# Redesigning a nanobody against a Campylobacter type II secretion system protein

The target is a type II secretion system protein from Campylobacter.

Target sequence: MNFNDILAGLGYTPNDALVDQAKRILSNADLDDAKISHILALNEKLKVFSGFVAMSNSEDVFKIKCESASKEDKDGFNDLVKEWASKYRFKVKKLDGKETYYVLGWE

Starting nanobody, numbered sequentially: QVQLVESGGGSVQAGGSLRLSCAASGSIDNIKAMGWYRQAPGKQRELVAAIAPLGITLYADFVKGRFTISRDNAKNTVYLQMNSLKPEDTAVYYCKAVEFTRGGRPTFIDYWGQGTQVTVSS

This is the structural model for those sequences.
């Protein structure tokens, strides 16, 4: 899977800077094609709860974020991320006070 | 602007079946997910089932294989087939659609139908 396809799957219009950022993120978390496919599938499921996967603006990681203020969406979002991370053995960190997870790697 | 019209609600005996429909119209190009929520009197609205892009489905635990969500993309319509209905399934069922656009900042907009009553008698 090439970086342009990964970026397009996350909703970006690819360019050289975004490709360079994606390269650093994949290397930093040691993400192979199977893990990337799971992340892309999660991004689609998250739409149910107004959630998405993006490249962080401040760290070379993928983040998983919920934009909904509603309790039912937040609960569904958090349950989905926890179940997904457990099922595919991703290492995630929830940011304190935010509906946001960083994808740190996998086990 | 997106409009959602539910149909298919009604009264049925326990063990019976109903099929709900939700037709979406208007500016629907950026609708990425659709689903069904329900609200019984005195309770919070809760997810029943949803369908995400690529046909990926999500179900609440209480569904336990009794309900099936599906989508007809040509008609922009989502269906909820409800089998083996129980009195505790009695609620107003709402269709929800989620619009998502990714420009500079991700933007989400929720659209809700008016709701359709489902009543399951013992």
């Amino acid at each position: 899977m090439n970086f342009n396809d990964i970026l397009a799957g996350l909703g970006y219009t690819p360019n050289d800077a975004l490709v360079d950022q994606a390269k650093r993120i994949l290397s930093n978390a040691d993400l192979d094609d199977a893990k990337i496919s799971h992340i892309l599938a999660l991004n689609e499921k998250l739409k149910v709860f107004s959630g998405f996967v993006a490249m962080s603006n401040s760290e070379d990681v993928f983040k998983i974020k919920c934009e909904s203020a509603s309790k039912e969406d937040k609960d569904g979002f958090n349950d989905l991320v926890k179940e997904w991370a457990s099922k595919y053995r991703f290492k995630v960190k929830k940011l304190d006070g935010k509906e946001t997870y960083y994808v740190l790697g996998w086990e | 602007q997106v409009q959602l019209v539910e149909s298919g609600g009604g009264s049925v005996q326990a063990g019976g079946s109903l099929r709900l429909s939700c037709a979406a119209s208007g500016s629907i190009d950026n609708i990425k997910a659709m689903g069904w929520y329900r609200q019984a009197p005195g309770k919070q609205r809760e997810l029943v089932a949803a369908i995400a892009p690529l046909g990926i489905t999500l179900y609440a635990d209480f569904v336990k294989g009794r309900f099936t969500i599906s989508r007809d993309n040509a008609k922009n319509t989502v269906y909820l087939q409800m089998n083996s209905l129980k009195p505790e399934d009695t609620a107003v069922y709402y269709c929800k659609a989620v619009e998502f656009t990714r420009g500079g900042r991700p933007t989400f907009i929720d659209y809700w139908g008016q709701g359709t009553q489902v009543t399951v008698s013992s």

Every structure and outcome here comes from a prediction model, not a lab experiment.

## Trial 1: K96R and F108V

In the binder's CDR3, K96 forms a salt bridge with target D73, while F108 lies against target K47, S50, F52 and E67. How do arginine and valine compare with the starting design, our initial reference?

Result: Predicted binding is greatly reduced. R96 keeps the bridge and adds a hydrogen bond to target S50, while V108 retains only S50 and F52. Either change could be responsible, and both are dropped.

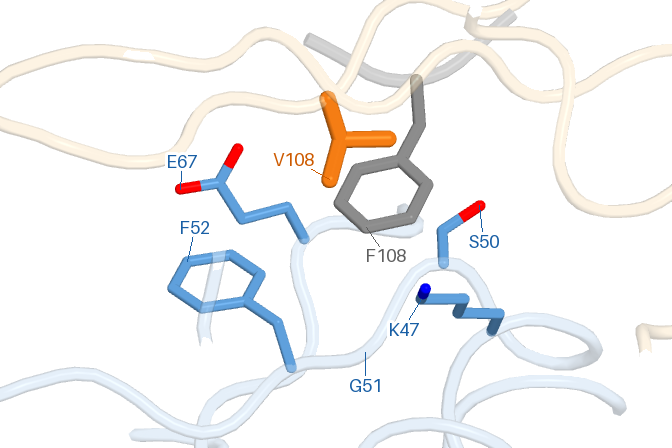
F108V near target K47, S50, F52 and E67, with the old side chain gray, the new one orange and target residues blue. Only one of the repeated predictions is pictured each time, with dashes for its possible hydrogen bonds; the text follows the consensus of the predictions, so the two can differ.

## Trial 2: R102F

Binder R102, in CDR3, rests against target G11. What does an aromatic ring do here?

Result: Predicted binding is essentially unchanged. F102 touches target G11 and Y12, suggesting that neither the charge nor the added contact matters much. The reference stays.

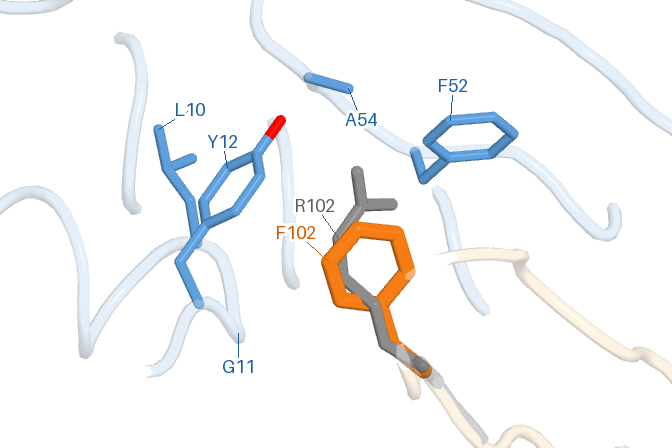
R102F beside target L10, G11 and Y12.

## Trial 3: A50R and R102Q

Binder A50, in CDR2, contacts target V48, and R102 meets target G11. What happens with arginine and glutamine?

Result: Expected affinity stays about level, and neither change is kept. R50 forms a salt bridge with target D73 and hydrogen bonds to the V48 backbone. Q102 hydrogen bonds to target Y12 and the backbone of L10, G11 and V53. However, the pose shifts and contacts elsewhere with target K47, V48 and F49 disappear, perhaps cancelling the gains.

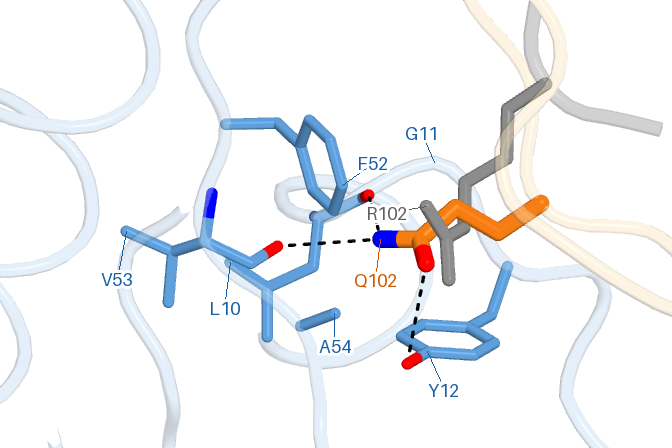
R102Q among target L10, G11, Y12 and V53.

## Trial 4: A33G

Binder A33, in CDR1, sits against target K47 and V48. What follows from removing its methyl group?

Result: The change is predicted to improve binding and enters the reference. G33 only grazes target K47, but binder Y37, I56 and L58 gain contacts with target V48, A41 and L80, respectively. Some others are lost, so the benefit may come from how the whole face settles.

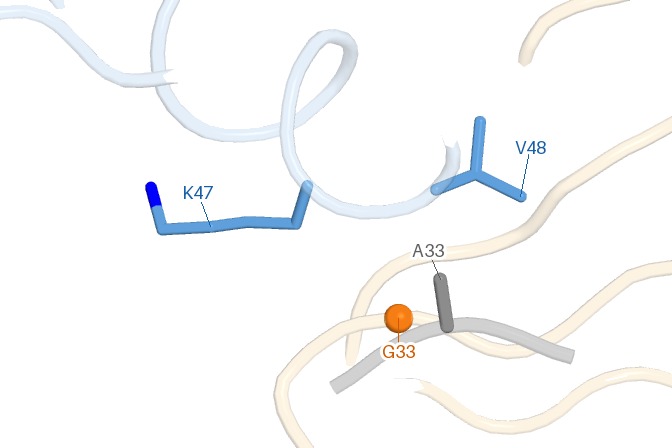
A33G next to target K47 and V48.

## Trial 5: F108G

Binder F108 spans target K47, S50, F52 and E67. How does the design fare without this side chain?

Result: This variant is expected to be a stronger binder and becomes the reference. G108 makes no lasting contact, but binder R105 now meets target F52, P106 reaches target S50, and L54 reaches target E44. Glycine may give CDR3 room or flexibility to settle differently. Losing the ring alone therefore seems unlikely to explain trial 1.

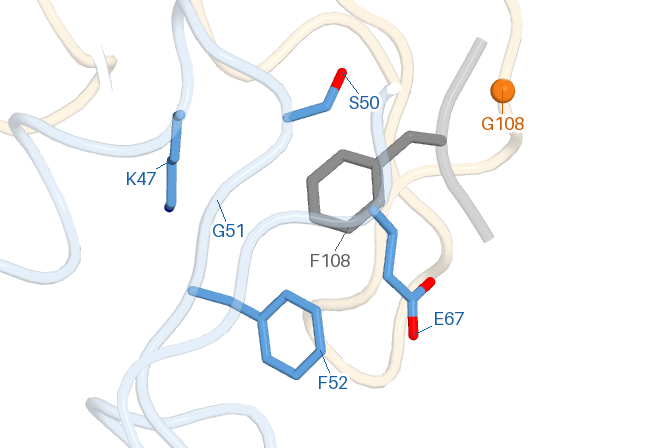
F108G with target K47, S50, F52 and E67.

## Trial 6: P53R

Binder P53, in CDR2, only brushes target E44. Does a positive side chain near this acid matter?

Result: Predicted binding is about the same. R53 finds no stable partner on the target, so no salt bridge materializes. The reference keeps proline.

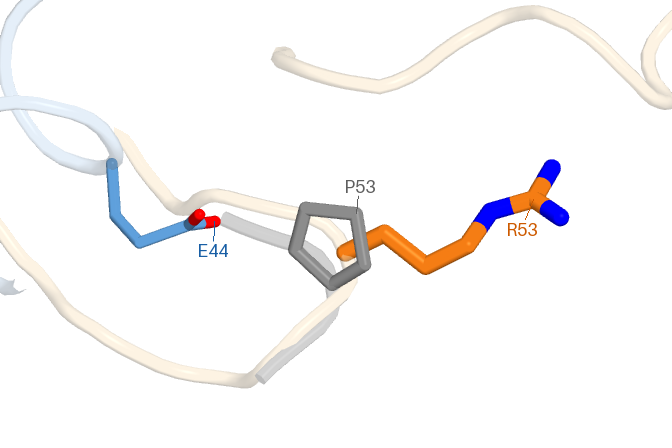
P53R near target E44.

## Trial 7: T57F

Binder T57, also in CDR2, makes marginal contact with target K45. What about phenylalanine?

Result: T57F is computed to be unfavorable and is discarded. The ring has no consistent target contact. Nearby contacts reshuffle, with binder I56 losing target A41 and Y37 losing target V48, so the cost may be indirect.

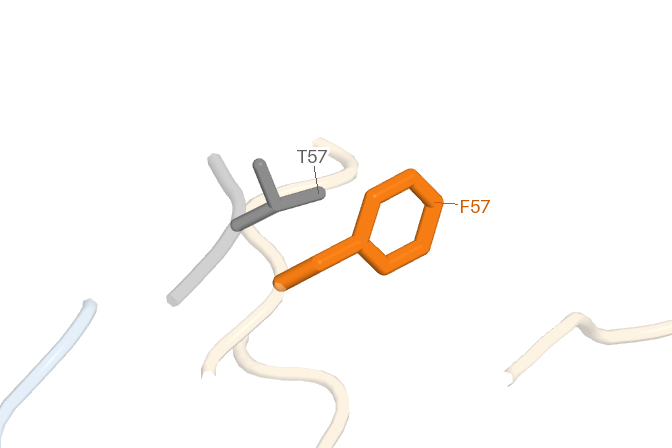
T57F, with no target residue close enough to be drawn.

## Trial 8: G33A and P53R

Binder G33 lightly touches target K47 and V48, and P53 skims target E44. What happens when alanine returns alongside arginine?

Result: The pair is expected to enhance affinity, and both changes join the reference. A33 nestles against target K47 and V48, while R53 remains unengaged. Since P53R alone was neutral, the methyl group probably contributes, alone or together with arginine. Trial 4 favored glycine when F108 and P53 were present, so the preference seems to depend on context.

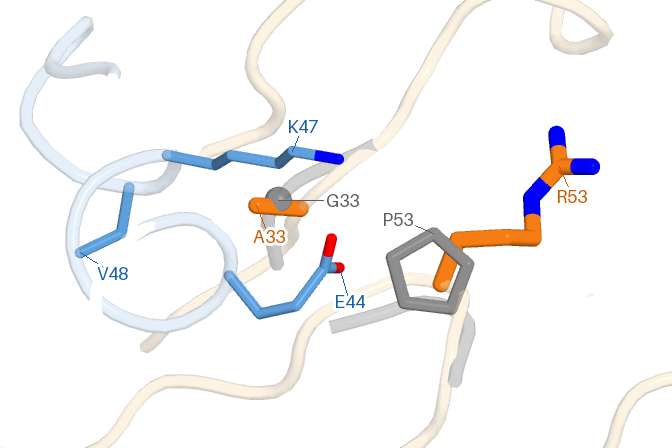
G33A and P53R with target E44, K47 and V48.

## Trial 9: D110W

Binder D110, in CDR3, lies near the similarly charged target D73. What does swapping it for tryptophan do?

Result: Predicted binding holds steady, as does the reference. W110 removes the like-charge pairing and touches target S68 and S70. Binder A33 loses target V48 and I56 loses target A41, possibly offsetting any benefit.

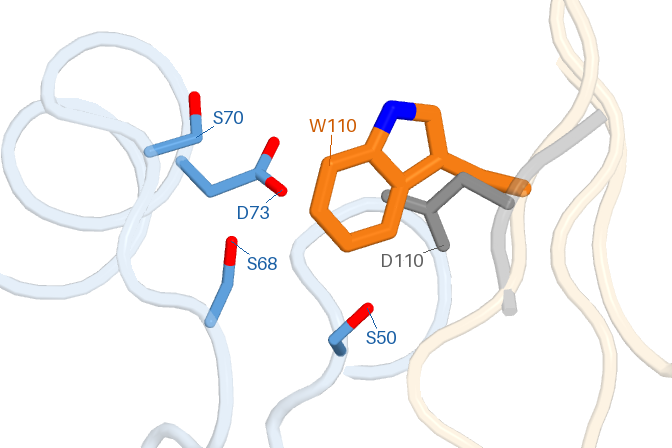
D110W near target S68, S70 and D73.

## Trial 10: K32Y and F100D

Binder K32, in CDR1, grazes target K47, while F100, in CDR3, leans against that same lysine. How do tyrosine and aspartate compare?

Result: Together they are predicted to impair binding severely, and are set aside. Y32 hydrogen bonds to target E44 and touches K47, but D100 hardly reaches K47 despite its opposite charge. A ring against the lysine's hydrocarbon stem may be worth more than a nearby acid, though neither change is tested alone.

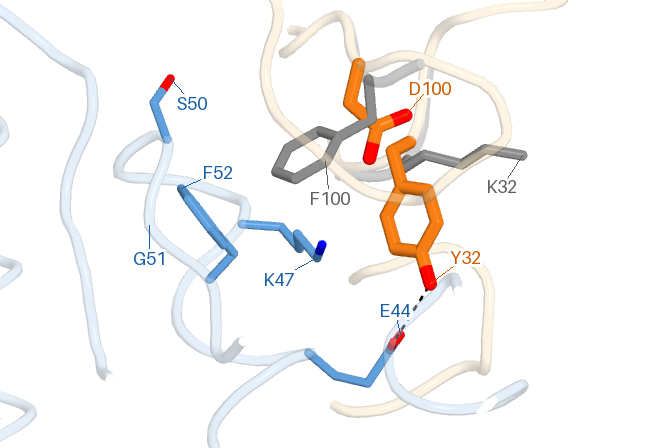
K32Y and F100D around target E44, K47, S50 and F52.

## Trial 11: V98A and R102H

In the binder's CDR3, V98 contacts target V48, and R102 now only brushes target G11. What do alanine and histidine bring?

Result: Predicted binding is reduced, so the reference stands. A98 has only faint contact with target K47 and V48, and H102 remains peripheral. Position 102 tolerated phenylalanine earlier, making lost hydrophobic contact at 98 the likelier, though unproven, cause.

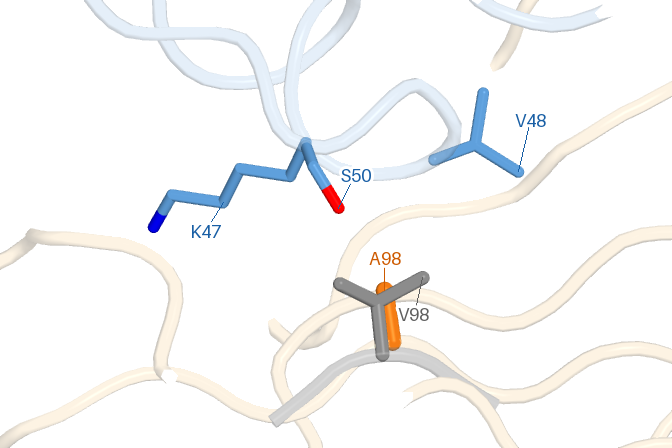
V98A beside target K47, V48 and S50.

## Trial 12: K96G

Binder K96 pairs with target D73 and hydrogen bonds to the backbone of target V48. What if it becomes glycine?

Result: This is expected to reduce affinity sharply and is not kept. The model can no longer place the binder reliably. The lysine plausibly anchors the interface, although glycine might also loosen the base of CDR3.

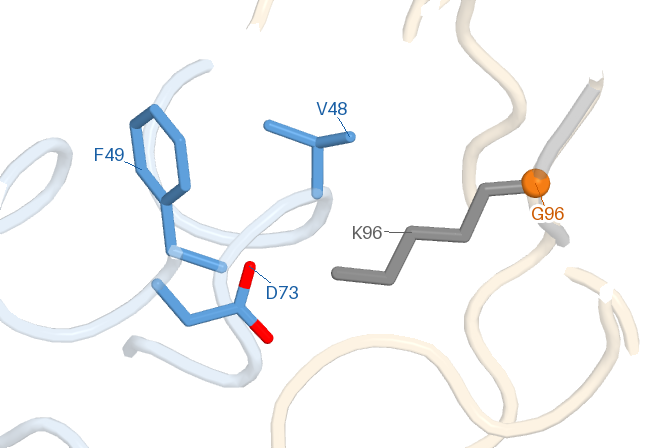
K96G laid onto the earlier design's pose, with target V48, F49 and D73.

## Trial 13: V98I and G103I

Binder V98 sits against target V48, while G103, in CDR3, skims target L10 and G11. What is the effect of isoleucine at both?

Result: The variant is expected to be a much weaker binder and is dropped. I98 touches target V48 and S50, and I103 stays marginal. Binder I56 and L58 lose target A41 and L80. Crowding at 98 or lost loop flexibility at 103 could be responsible.

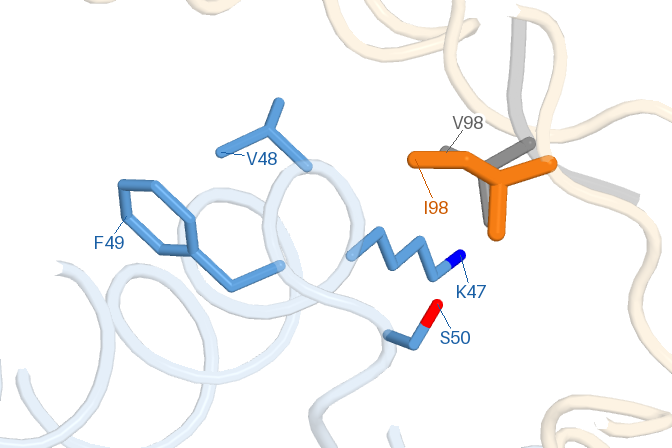
V98I with target K47, V48, F49 and S50.

## Trial 14: L58I and G104Y

Binder L58, in CDR2, contacts target F49 and L80, and G104, in CDR3, grazes target G11 and F52. How do isoleucine and tyrosine fare?

Result: The combination is computed to be unfavorable, and the reference stays. I58 keeps target F49 but trades L80 for K45, while Y104 rests on target G11. The altered hydrophobic fit or the loss of a flexible glycine may explain it.

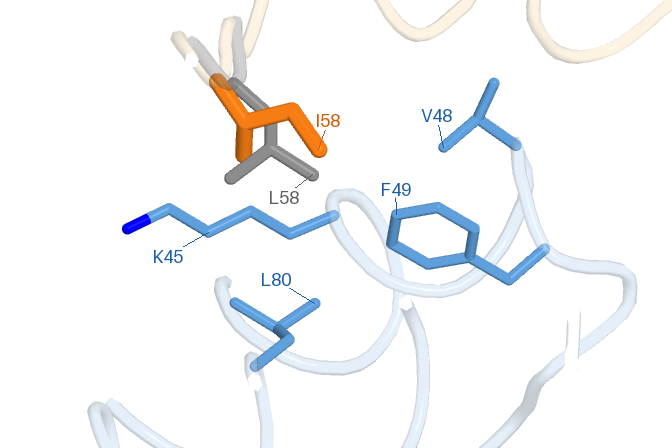
L58I among target K45, V48, F49 and L80.

## Trial 15: L54A

Binder L54, in CDR2, lies against target E44. Does its length matter?

Result: Predicted binding is effectively unchanged. Alanine still contacts target E44, suggesting that the rest of the leucine adds little. The reference keeps L54.

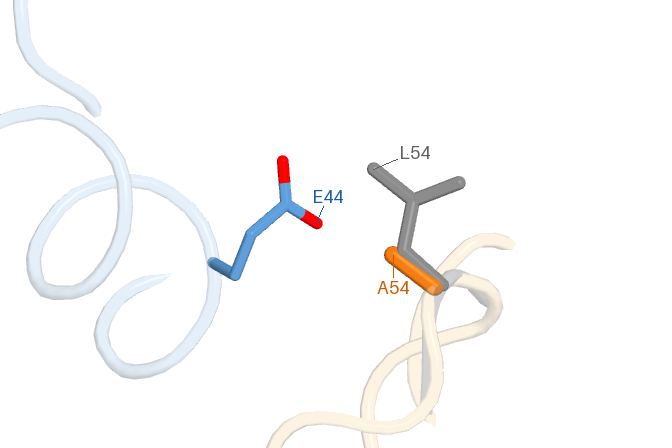
L54A beside target E44.

## Trial 16: P106S

Binder P106, in CDR3, fits against target S50, F52 and E67. What happens with serine?

Result: P106S is predicted to impair binding and is not adopted. Serine only brushes target F52 and E67. Proline probably supplies both a nonpolar surface for the aromatic ring and a restraint on loop shape.

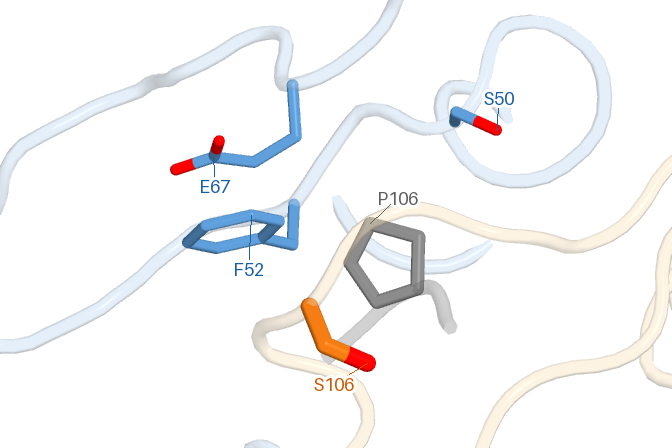
P106S facing target S50, F52 and E67.

## Trial 17: L58F and F100W

Binder L58 contacts target F49 and L80, and F100 meets target K47. How do larger side chains perform?

Result: Predicted binding is strongly reduced, and both changes are discarded. F58 adds target K45, and W100 adds target S50 and F52, with the old partners retained. These contacts do not explain the drop, though either ring might strain the fit.

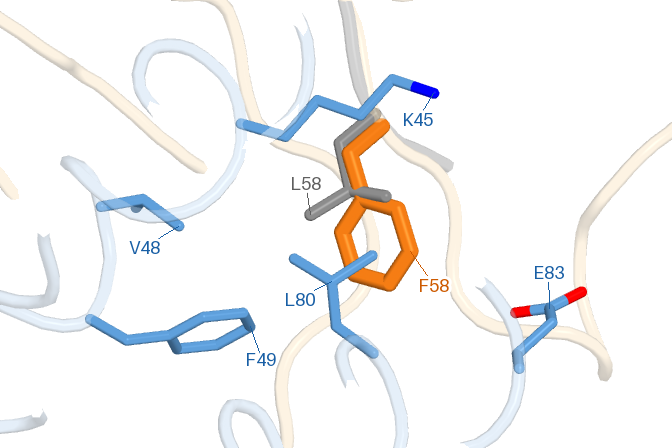
L58F with target K45, V48, F49 and L80.

## What this target wants from a binder

The best design is the reference from trial 8. It differs from the start by P53R and F108G, has a confidently modelled interface, and is predicted to bind much better.

Final sequence: QVQLVESGGGSVQAGGSLRLSCAASGSIDNIKAMGWYRQAPGKQRELVAAIARLGITLYADFVKGRFTISRDNAKNTVYLQMNSLKPEDTAVYYCKAVEFTRGGRPTGIDYWGQGTQVTVSS

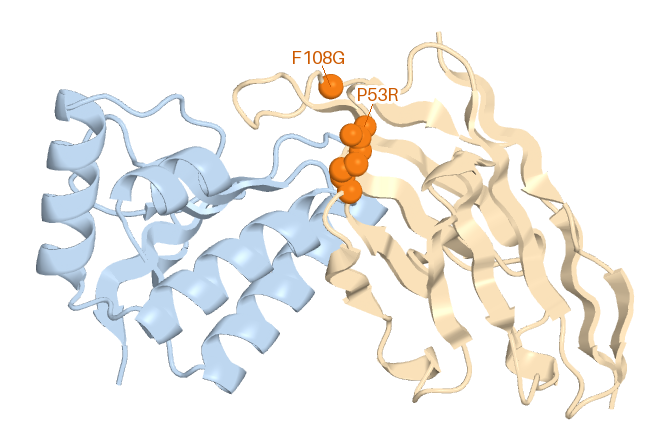
The final complex, with the target pale blue, the binder pale orange and side chains that differ from the start as orange spheres.

The predictions favor lysine at binder position 96, meeting target D73 and the V48 backbone, and proline at 106, against target F52. They favor glycine over phenylalanine at 108, apparently to the benefit of neighboring residues.

The modelled interface centers on target K47, V48 and F49, covered by nonpolar binder residues: small A33 and A50, medium L47, L58 and V98, and aromatic F100. Binder I56 lies along target A41, E44 and K45, and framework R45 pairs with target E72. Size and shape appear to matter at 58, 98 and 100, although every replacement there came with a second change.

Binder positions 53, 54, 102 and 110 look more tolerant. The predictions argue against glycine at 96, serine at 106, phenylalanine at 57 and, less certainly, replacing glycines 103 and 104 with bulky residues. Extra contacts alone are a poor guide here, as several variants gain them with no gain in predicted binding.